The target was a HeH/LEM domain-containing protein from Alcaligenaceae, or possibly one domain of it. The site ran along a loop from Ala54 to Asp61, into helical Pro62 and Ala63, and across a C-terminal helix from Arg91 to Gly103.

Target sequence: MKVTNPKPCLVNILVDGDYVRIGPDQSADVPEKAVAALIKAGVLVAAGGQHAQAGDDGPKDPADMRATELKAELDRLGVEYAGNASTEVLRSLYEAKLAEQAGQ

The binder was a 118-residue nanobody, which began as: QVQLQESGGGLVQAGGSLRLSCAASGTISDFYFTGWYRQAPGKEREFVATIFRSGRIYYADSVKGRFTISRDNAKNTVYLQMNSLKPEDTAVYYCAVLSPYMREPPYWGQGTQVTVSS

A model of the two together, with the target as the first chain:
């Protein structure tokens, strides 16, 4: 399977006794078994797909989040929002909460 | 890993202006946001202004219209222009950056004192 490293640092993967190095924003073809835990942890993402499991991998850039992802994070943080709120309203609520929370 | 250095604090009369700078040892554009926070004696640290990686900016209501945050990615520096300063703006001002990595706490600078005399 093809995976991409979304991090700004080098990722090393052990594949059949050899290390495969994946630099920032680079991709490699690797056995699914070798990277399944890393994908679940958010260290790597499956190539060509959007990252659908944001809750397991930690936060992604708020600018890249869809409305469903923003709602999931707002729910986790206990922030209320209108059910028909636009994606930009949801993003603004989430970003404001992140900034506020960093100070505490 | 990341080190932040604030500068530009000082003593100023009410109605005056100061410009704070936050120089980072790492690449600022790699963080979710960079922000300014302040803590007055005996008070909790409070949010002042933040600029997100996207360029989206947020201000505390108490500083809207008076303070302006900006970013120079080439110099790896974030600025806070503070105009129409009031005695209640007196505080230690901290800059902070939040990493895109999961559950990593924000990186904080050492702080710079701003004192506004009446």
């Amino acid at each position: 399977m093809k995976v991409t490293n979304p991090k700004p640092c080098l990722v090393n993967i052990l594949v059949d006794g050899d290390y495969v190095r994946i630099g920032p924003d680079q991709s490699a073809d690797v056995p699914e078994k070798a990277v399944a835990a890393l994908i679940k942890a958010g260290v790597l993402v499956a190539a060509g797909g959007q990252h659908a499991q944001a809750g397991d991998d930690g936060p992604k850039d708020p600018a890249d989040m869809r409305a469903t992802e923003l709602k999931a994070e707002l729910d986790r943080l206990g922030v209320e929002y209108a059910g028909n709120a636009s994606t930009e309203v949801l993003r603004s609520l989430y970003e404001a909460k992140l900034a506020e929370q960093a100070g505490q | 890993q990341v080190q932040l250095q604030e500068s530009g604090g000082g003593l100023v009369q009410a109605g005056g202006s100061l410009r704070l700078s936050c120089a980072a040892s790492g690449t600022i554009s790699d963080f979710y946001f960079t922000g300014w926070y302040r803590q007055a004696p005996g008070k909790e640290r409070e949010f002042v202004a933040t600029i997100f990686r996207s360029g989206r900016i947020y201000y505390a209501d108490s500083v809207k219209g008076r303070f302006t945050i900006s970013r120079d990615n080439a110099k790896n520096t974030v600025y806070l222009q503070m105009n129409s300063l009031k005695p209640e703006d007196t505080a230690v001002y901290y800059c902070a950056v939040l990493s895109p990595y999961m559950r990593e706490p924000p990186y904080w600078g050492q702080g710079t004192q701003v004192t506004v005399s009446s």

Numbering is sequential along each chain rather than by an antibody scheme, and every substitution was in the binder. All structures were predicted and all outcomes computed from their interfaces, with nothing measured.

Glu104 to Leu, in CDR3, scored level with the starting design, which remained the baseline. The pose shifted, but neither side chain held a steady contact with the target.

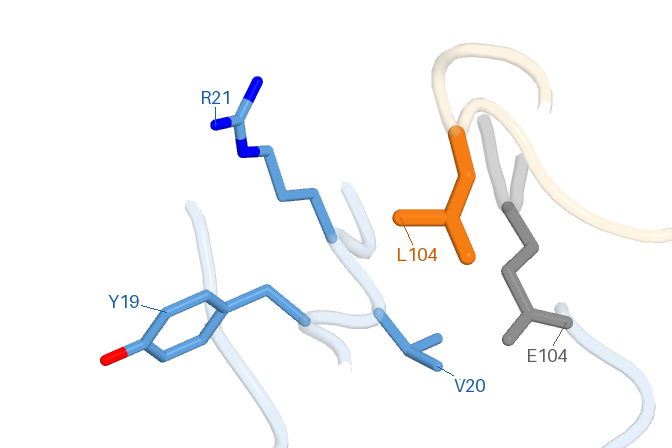
Glu104 to Leu, overlaid on the new pose, with the old side chain gray, the new one orange and target Tyr19, Val20 and Arg21 blue. The close-ups each come from a single predicted structure, whose polar contacts are dashed; some don't hold up in repeat predictions, and the text doesn't count them.

Tyr58 to Phe in CDR2, with Pro106 to Phe in CDR3, came out behind in the prediction. Tyr58 had rested against target Ser92 and Glu95 and hydrogen-bonded to the latter, while Pro106 had grazed target Ala102. The variant could not be placed reliably, perhaps owing to the missing hydroxyl or the added bulk.

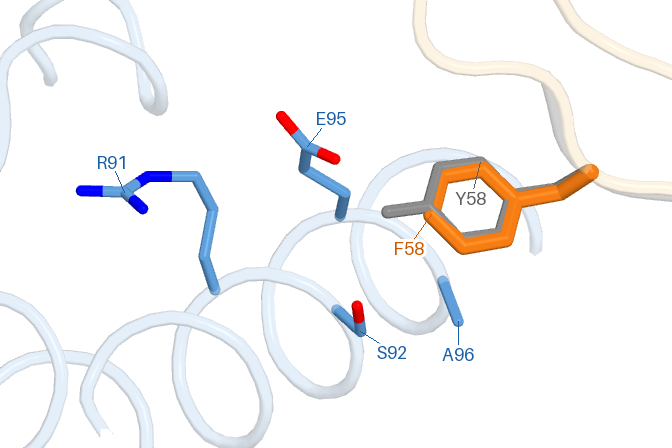
Tyr58 to Phe, overlaid on the earlier pose, with target Ser92 and Glu95.

Phe52 to Tyr, in CDR2, scored above the baseline and replaced it. Phenylalanine had met only target Glu95. In a shifted pose, tyrosine also reached target Pro62 and Leu98 and hydrogen-bonded to the Glu95 backbone, suggesting that its hydroxyl helped anchor the ring. The binder's own Leu98 also met target Leu98.

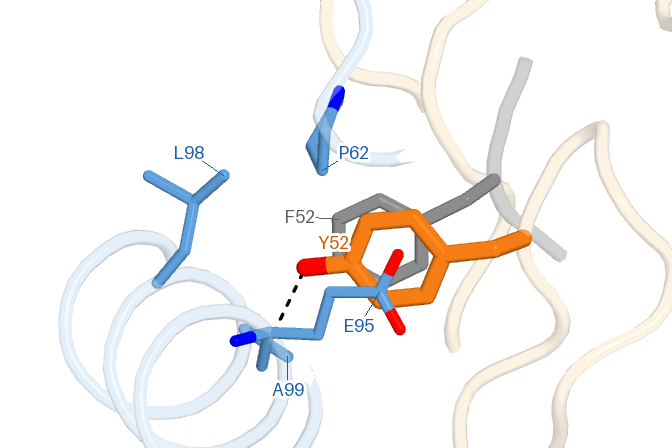
Phe52 to Tyr, with target Pro62, Glu95 and Leu98.

Tyr32 to Leu in CDR1, with Ser99 to Leu in CDR3, came out ahead, and both were kept. Leu32 gave up a hydrogen bond to the target Pro59 backbone but still lay against target Pro59, Asp61 and Pro62. Leu99 brushed that same Pro59, where serine had lacked a steady partner. As the pose moved, binder Tyr101 gained a backbone-to-backbone hydrogen bond with target Pro59. The loop may have fitted better, though neither substitution was tested alone.

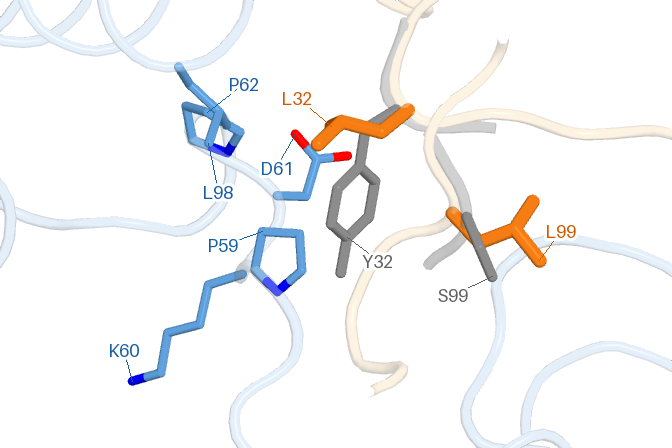
Tyr32 to Leu and Ser99 to Leu, overlaid on the new pose, with target Pro59 through Pro62.

Arg56 to His with Tyr58 to Gln, both in CDR2, fell far behind. Arg56 had formed a salt bridge with target Glu95, despite lying near the like-charged target Arg91, and Tyr58 had hydrogen-bonded to the same glutamate. Changing both partners may explain why no dependable pose emerged.

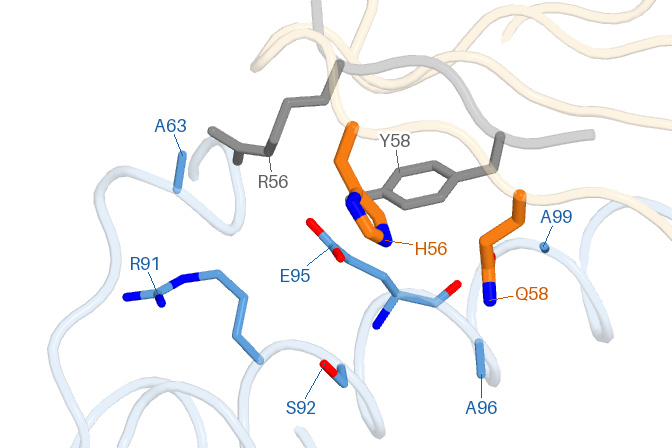
Arg56 to His and Tyr58 to Gln, with target Arg91, Ser92 and Glu95.

Leu32 to Tyr with Phe33 to Leu, in CDR1, scored far below the baseline. Phe33 had spanned target Leu98, Ala99 and Ala102, whereas leucine reached only Ala99. In the shifted pose, Tyr32 met target Leu98 but missed Pro59, and binder Tyr101 lost its hydrogen bonds. Poorer coverage of both helix and loop probably contributed.

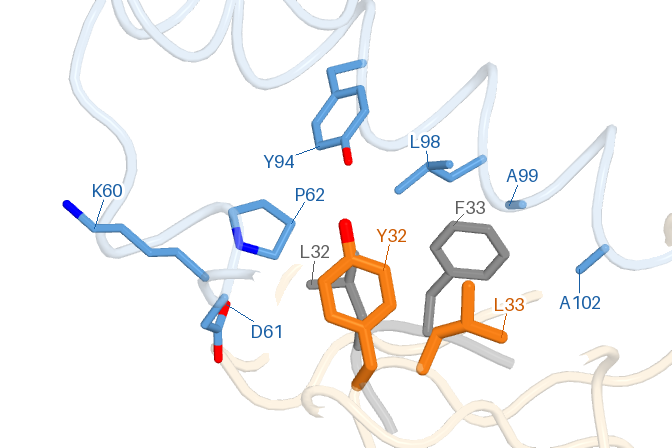
Leu32 to Tyr and Phe33 to Leu, with target Asp61, Leu98 and Ala99.

Glu104 to Asp left the prediction essentially unchanged and was not kept. The shorter acid, like the longer one, found no steady partner.

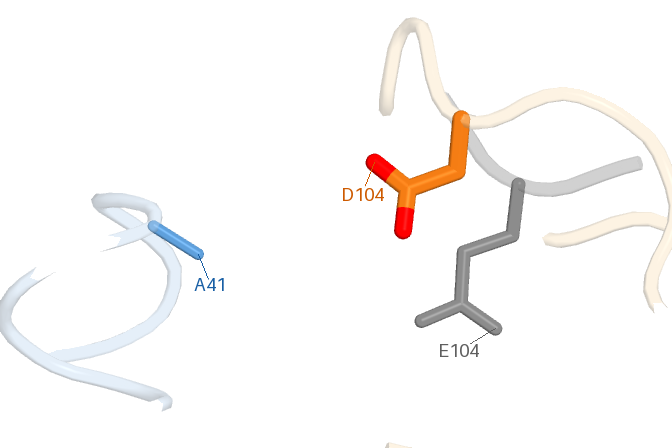
Glu104 to Asp, with target Ala41.

Leu32 to Phe, paired with Arg53 to Ser in CDR2, came out far behind. The pose moved, and Phe32 kept target Asp61 but lost Pro59 and Pro62. Serine, short and uncharged, could not reproduce arginine's salt bridge to target Asp61. Either loss could have mattered.

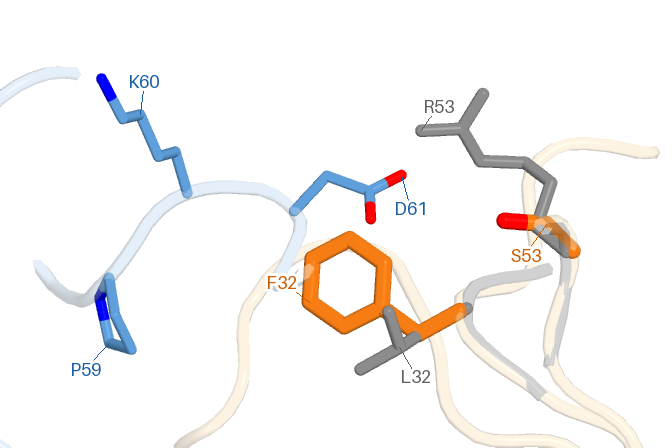
Leu32 to Phe and Arg53 to Ser, overlaid on the new pose, with target Pro59, Lys60 and Asp61.

Phe33 to Ile with Arg53 to Asn scored far below the baseline. In an altered pose, isoleucine reached only Leu98 on the target helix, and asparagine offered target Asp61 a hydrogen bond in place of a salt bridge. Together, a smaller hydrophobe and a neutral donor seemed poor replacements.

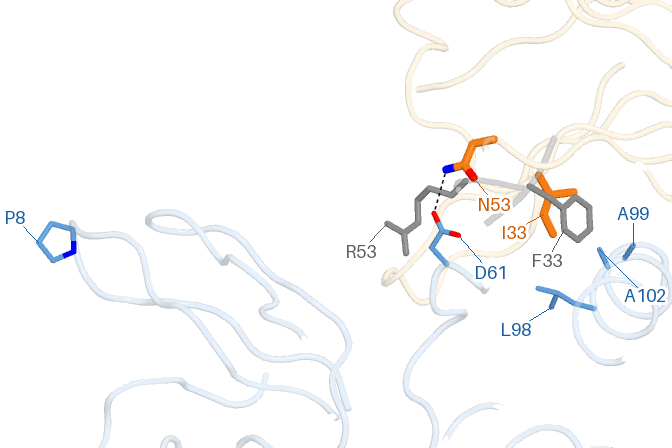
Phe33 to Ile and Arg53 to Asn, with target Asp61, Leu98 and Ala102.

Tyr52 to Arg dropped far behind in the prediction. Tyrosine had lain against target Pro62 and Glu95 and bonded to the latter's backbone, while arginine gave no trustworthy pose. Despite the nearby acid, the position appeared to favor a ring over a flexible positive side chain.

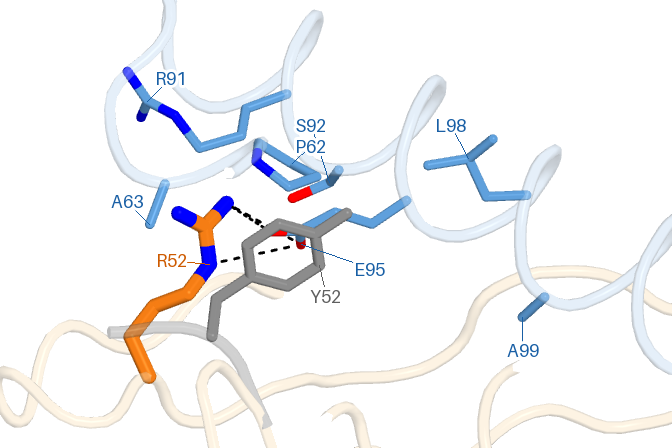
Tyr52 to Arg, with target Pro62, Arg91 and Glu95.

Pro100 to Leu, in CDR3, roughly tied with the baseline and was set aside. Proline had skimmed target Pro8 and Pro59, whereas leucine pressed against target Lys60 and Asp61. Binder Met102 gained a backbone hydrogen bond with target Asp57 while binder Tyr101 lost its bond to target Asp64, so the changes may have cancelled.

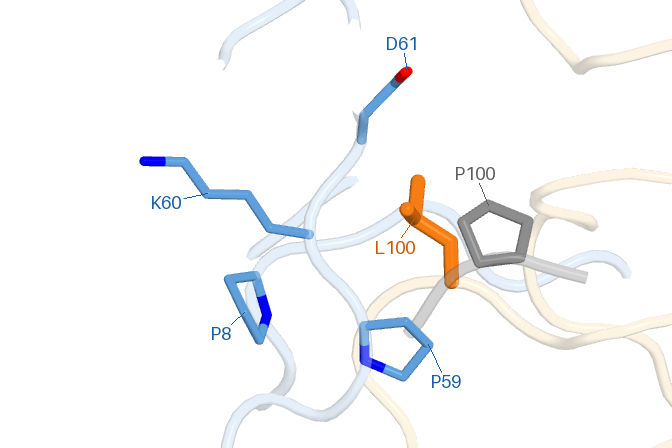
Pro100 to Leu, with target Pro59, Lys60 and Asp61.

Tyr58 to Lys scored far below the baseline. Tyrosine had covered target Ser92, Glu95 and Ala96, and the lysine variant could not be positioned with confidence. A charge complementary to target Glu95 apparently could not replace a hydrogen-bonding ring.

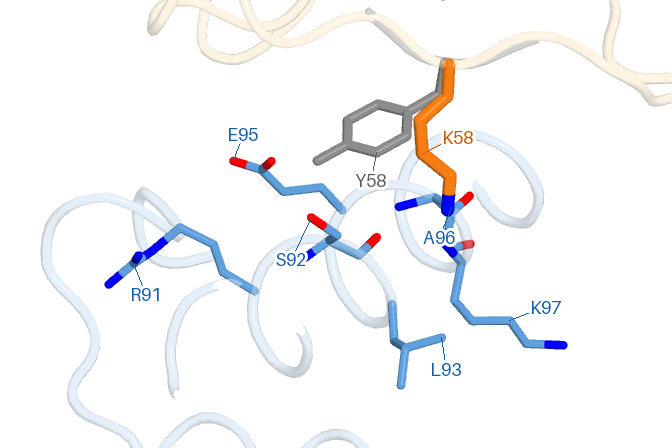
Tyr58 to Lys, overlaid on the earlier pose, with target Ser92, Glu95 and Ala96.

Tyr101 to Arg with Glu104 to Leu, both in CDR3, came out ahead and became the baseline. Position 101 moved its backbone hydrogen bond from target Pro59 to Gly58, bonded again to that glycine's backbone, and traded target Asp61 and Asp64 for Asp56. Leu104 settled against target Gln101 and Ala102, where glutamate had held nothing. Since Leu104 alone had made no difference earlier, its packing may have depended on the new pose or the intervening substitutions.

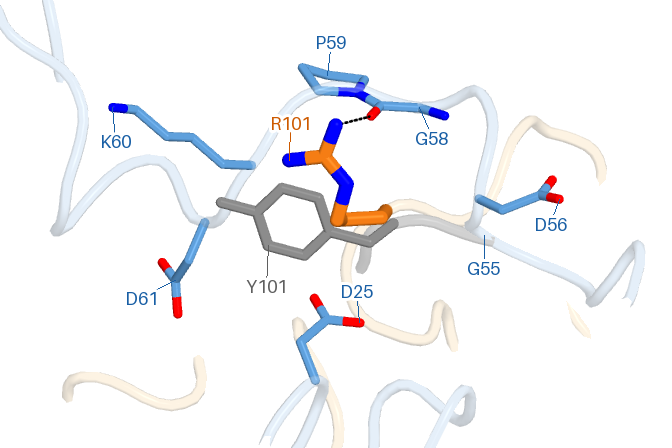
Tyr101 to Arg, with target Asp56, Gly58 and Lys60.

Tyr52 to Ala with Arg53 to Lys landed far behind. No reliable pose remained. Alanine removed the ring and hydroxyl facing target Glu95, and lysine, though still positive, may not have matched arginine's bridge to target Asp61.

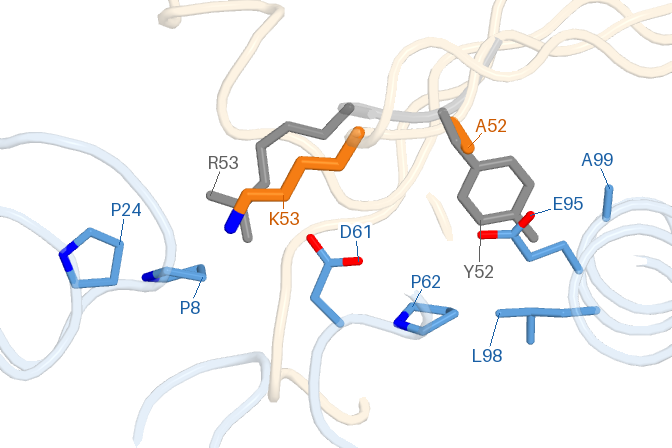
Tyr52 to Ala and Arg53 to Lys, overlaid on the earlier pose, with target Asp61 and Glu95.

Phe33 to Tyr with Arg56 to Asn scored far below the baseline. Tyr33 retained only target Leu98, perhaps because a hydroxyl suited that nonpolar patch poorly. Asn56 reduced the salt bridge with target Glu95 to a hydrogen bond. The two effects could not be separated.

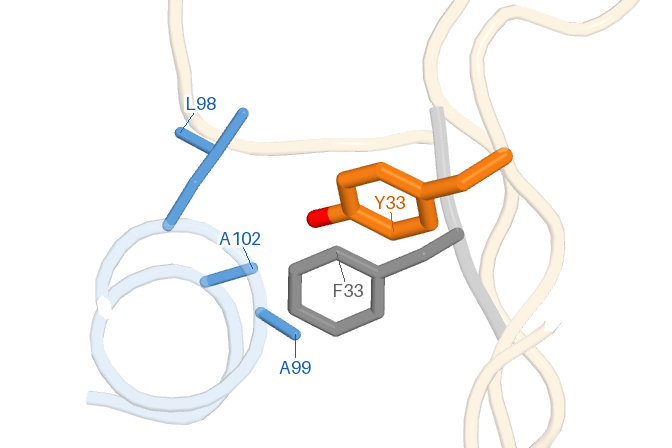
Phe33 to Tyr, with target Leu98, Ala99 and Ala102.

Pro100 to Gln with Leu104 to Ile came out far behind. Position 100 touched the target loop only lightly before and after, but isoleucine lost leucine's hold on target Gln101 and Ala102. The pose shifted and binder Arg53 lost its salt bridge, suggesting disruption beyond CDR3.

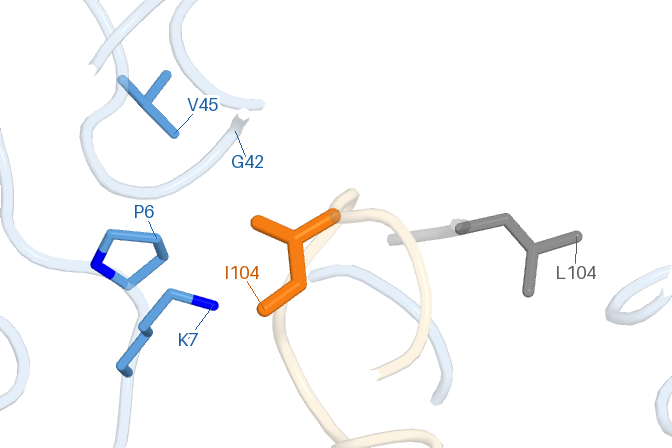
Leu104 to Ile, overlaid on the new pose, with target Pro6, Lys7, Gly42 and Val45.

Pro100 to Trp scored far below the baseline. Proline had grazed target Gly55, while tryptophan lay across target Pro59, Lys60 and Asp61. However, the pose changed and binder Arg101 lost its hydrogen bonds to target Gly58, so the bulky ring probably displaced more useful contacts than it supplied.

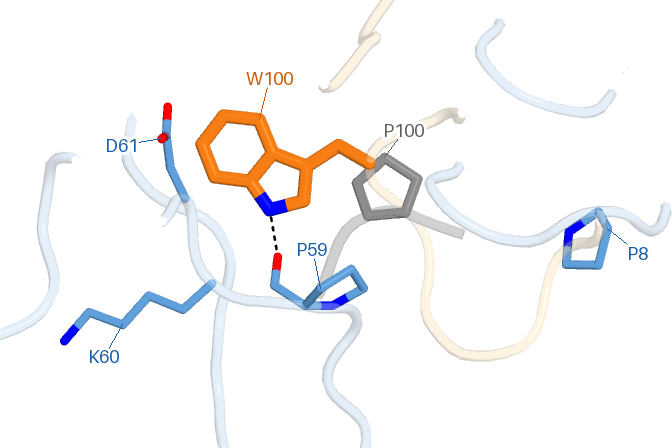
Pro100 to Trp, with target Pro59, Lys60 and Asp61.

Met102 to Leu, in CDR3, fell far behind. Both residues only brushed the target loop, so their own contacts explained little. The cause may have been indirect: in the shifted pose, binder Arg101 lost a hydrogen bond to target Gly58 and its contact with target Lys60.

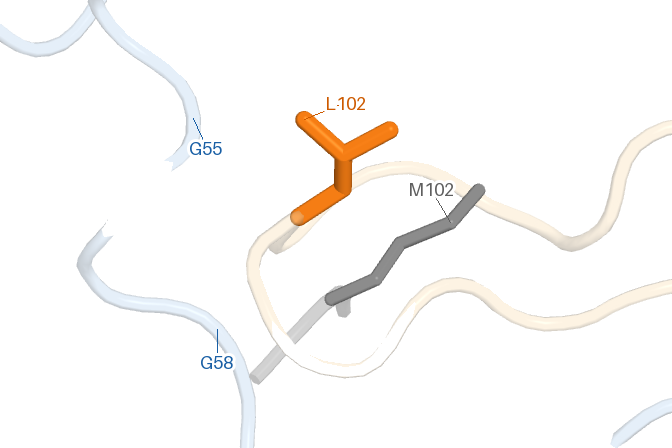
Met102 to Leu, overlaid on the new pose, with target Gly55 and Gly58.

Phe33 to Asn with Tyr58 to Phe scored far below the baseline. The pair removed the ring covering target Leu98, Ala99 and Ala102 and the hydroxyl facing target Glu95. The resulting pose was too uncertain to interpret.

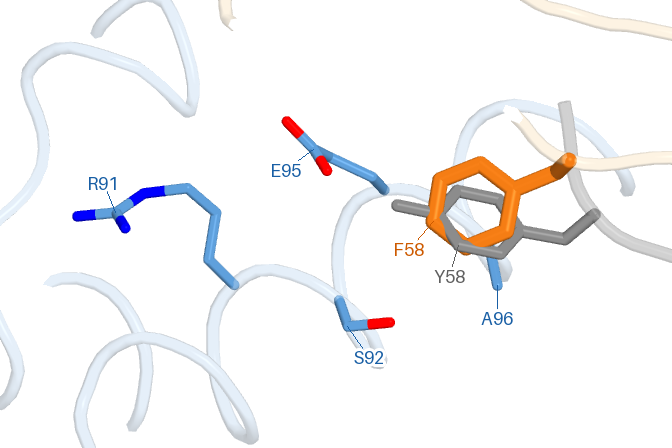
Tyr58 to Phe, with target Ser92, Glu95 and Ala96.

The best design carried Tyr32 to Leu, Phe52 to Tyr, Ser99 to Leu, Tyr101 to Arg and Glu104 to Leu. It came out far ahead of the start, with a confidently predicted interface.

Final sequence: QVQLQESGGGLVQAGGSLRLSCAASGTISDFLFTGWYRQAPGKEREFVATIYRSGRIYYADSVKGRFTISRDNAKNTVYLQMNSLKPEDTAVYYCAVLLPRMRLPPYWGQGTQVTVSS

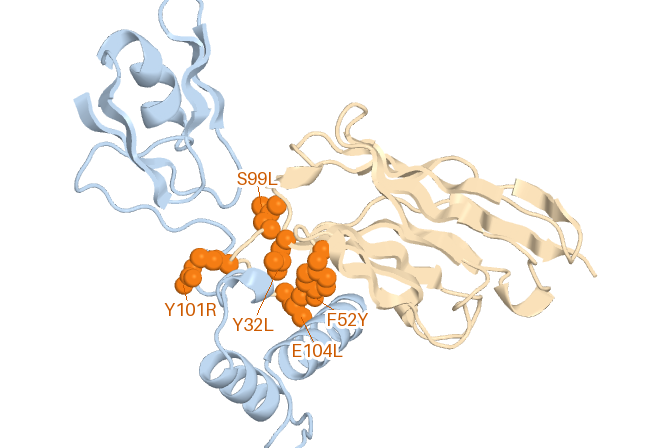
The final complex, with the target pale blue, the binder pale orange and side chains that differ from the start as orange spheres.

Overall, the predictions favored a binder that held both the target's helix and its acidic loop. On the helix, they favored a nonpolar ring at binder position 33 over target Leu98, Ala99 and Ala102, flanked by framework Tyr37, Phe47 and Trp108. Target Glu95 was best served by hydrogen-bonding tyrosines at 52 and 58 and a salt-bridging arginine at 56. Along the loop, the preferred binder had a compact leucine at 32, an arginine at 53 for target Asp61, and Arg101 bonded to the target backbone, with Leu104 reaching back to the helix. Apart from the two tyrosines, these preferences rested on paired substitutions, and the framework contacts were never varied.

The predictions disfavored trading either CDR2 tyrosine for a positive side chain, and every pair that replaced Phe33, Arg53 or Arg56. They also disfavored tryptophan at 100 and leucine at 102, where lightly engaged CDR3 residues seemed to help position their neighbors.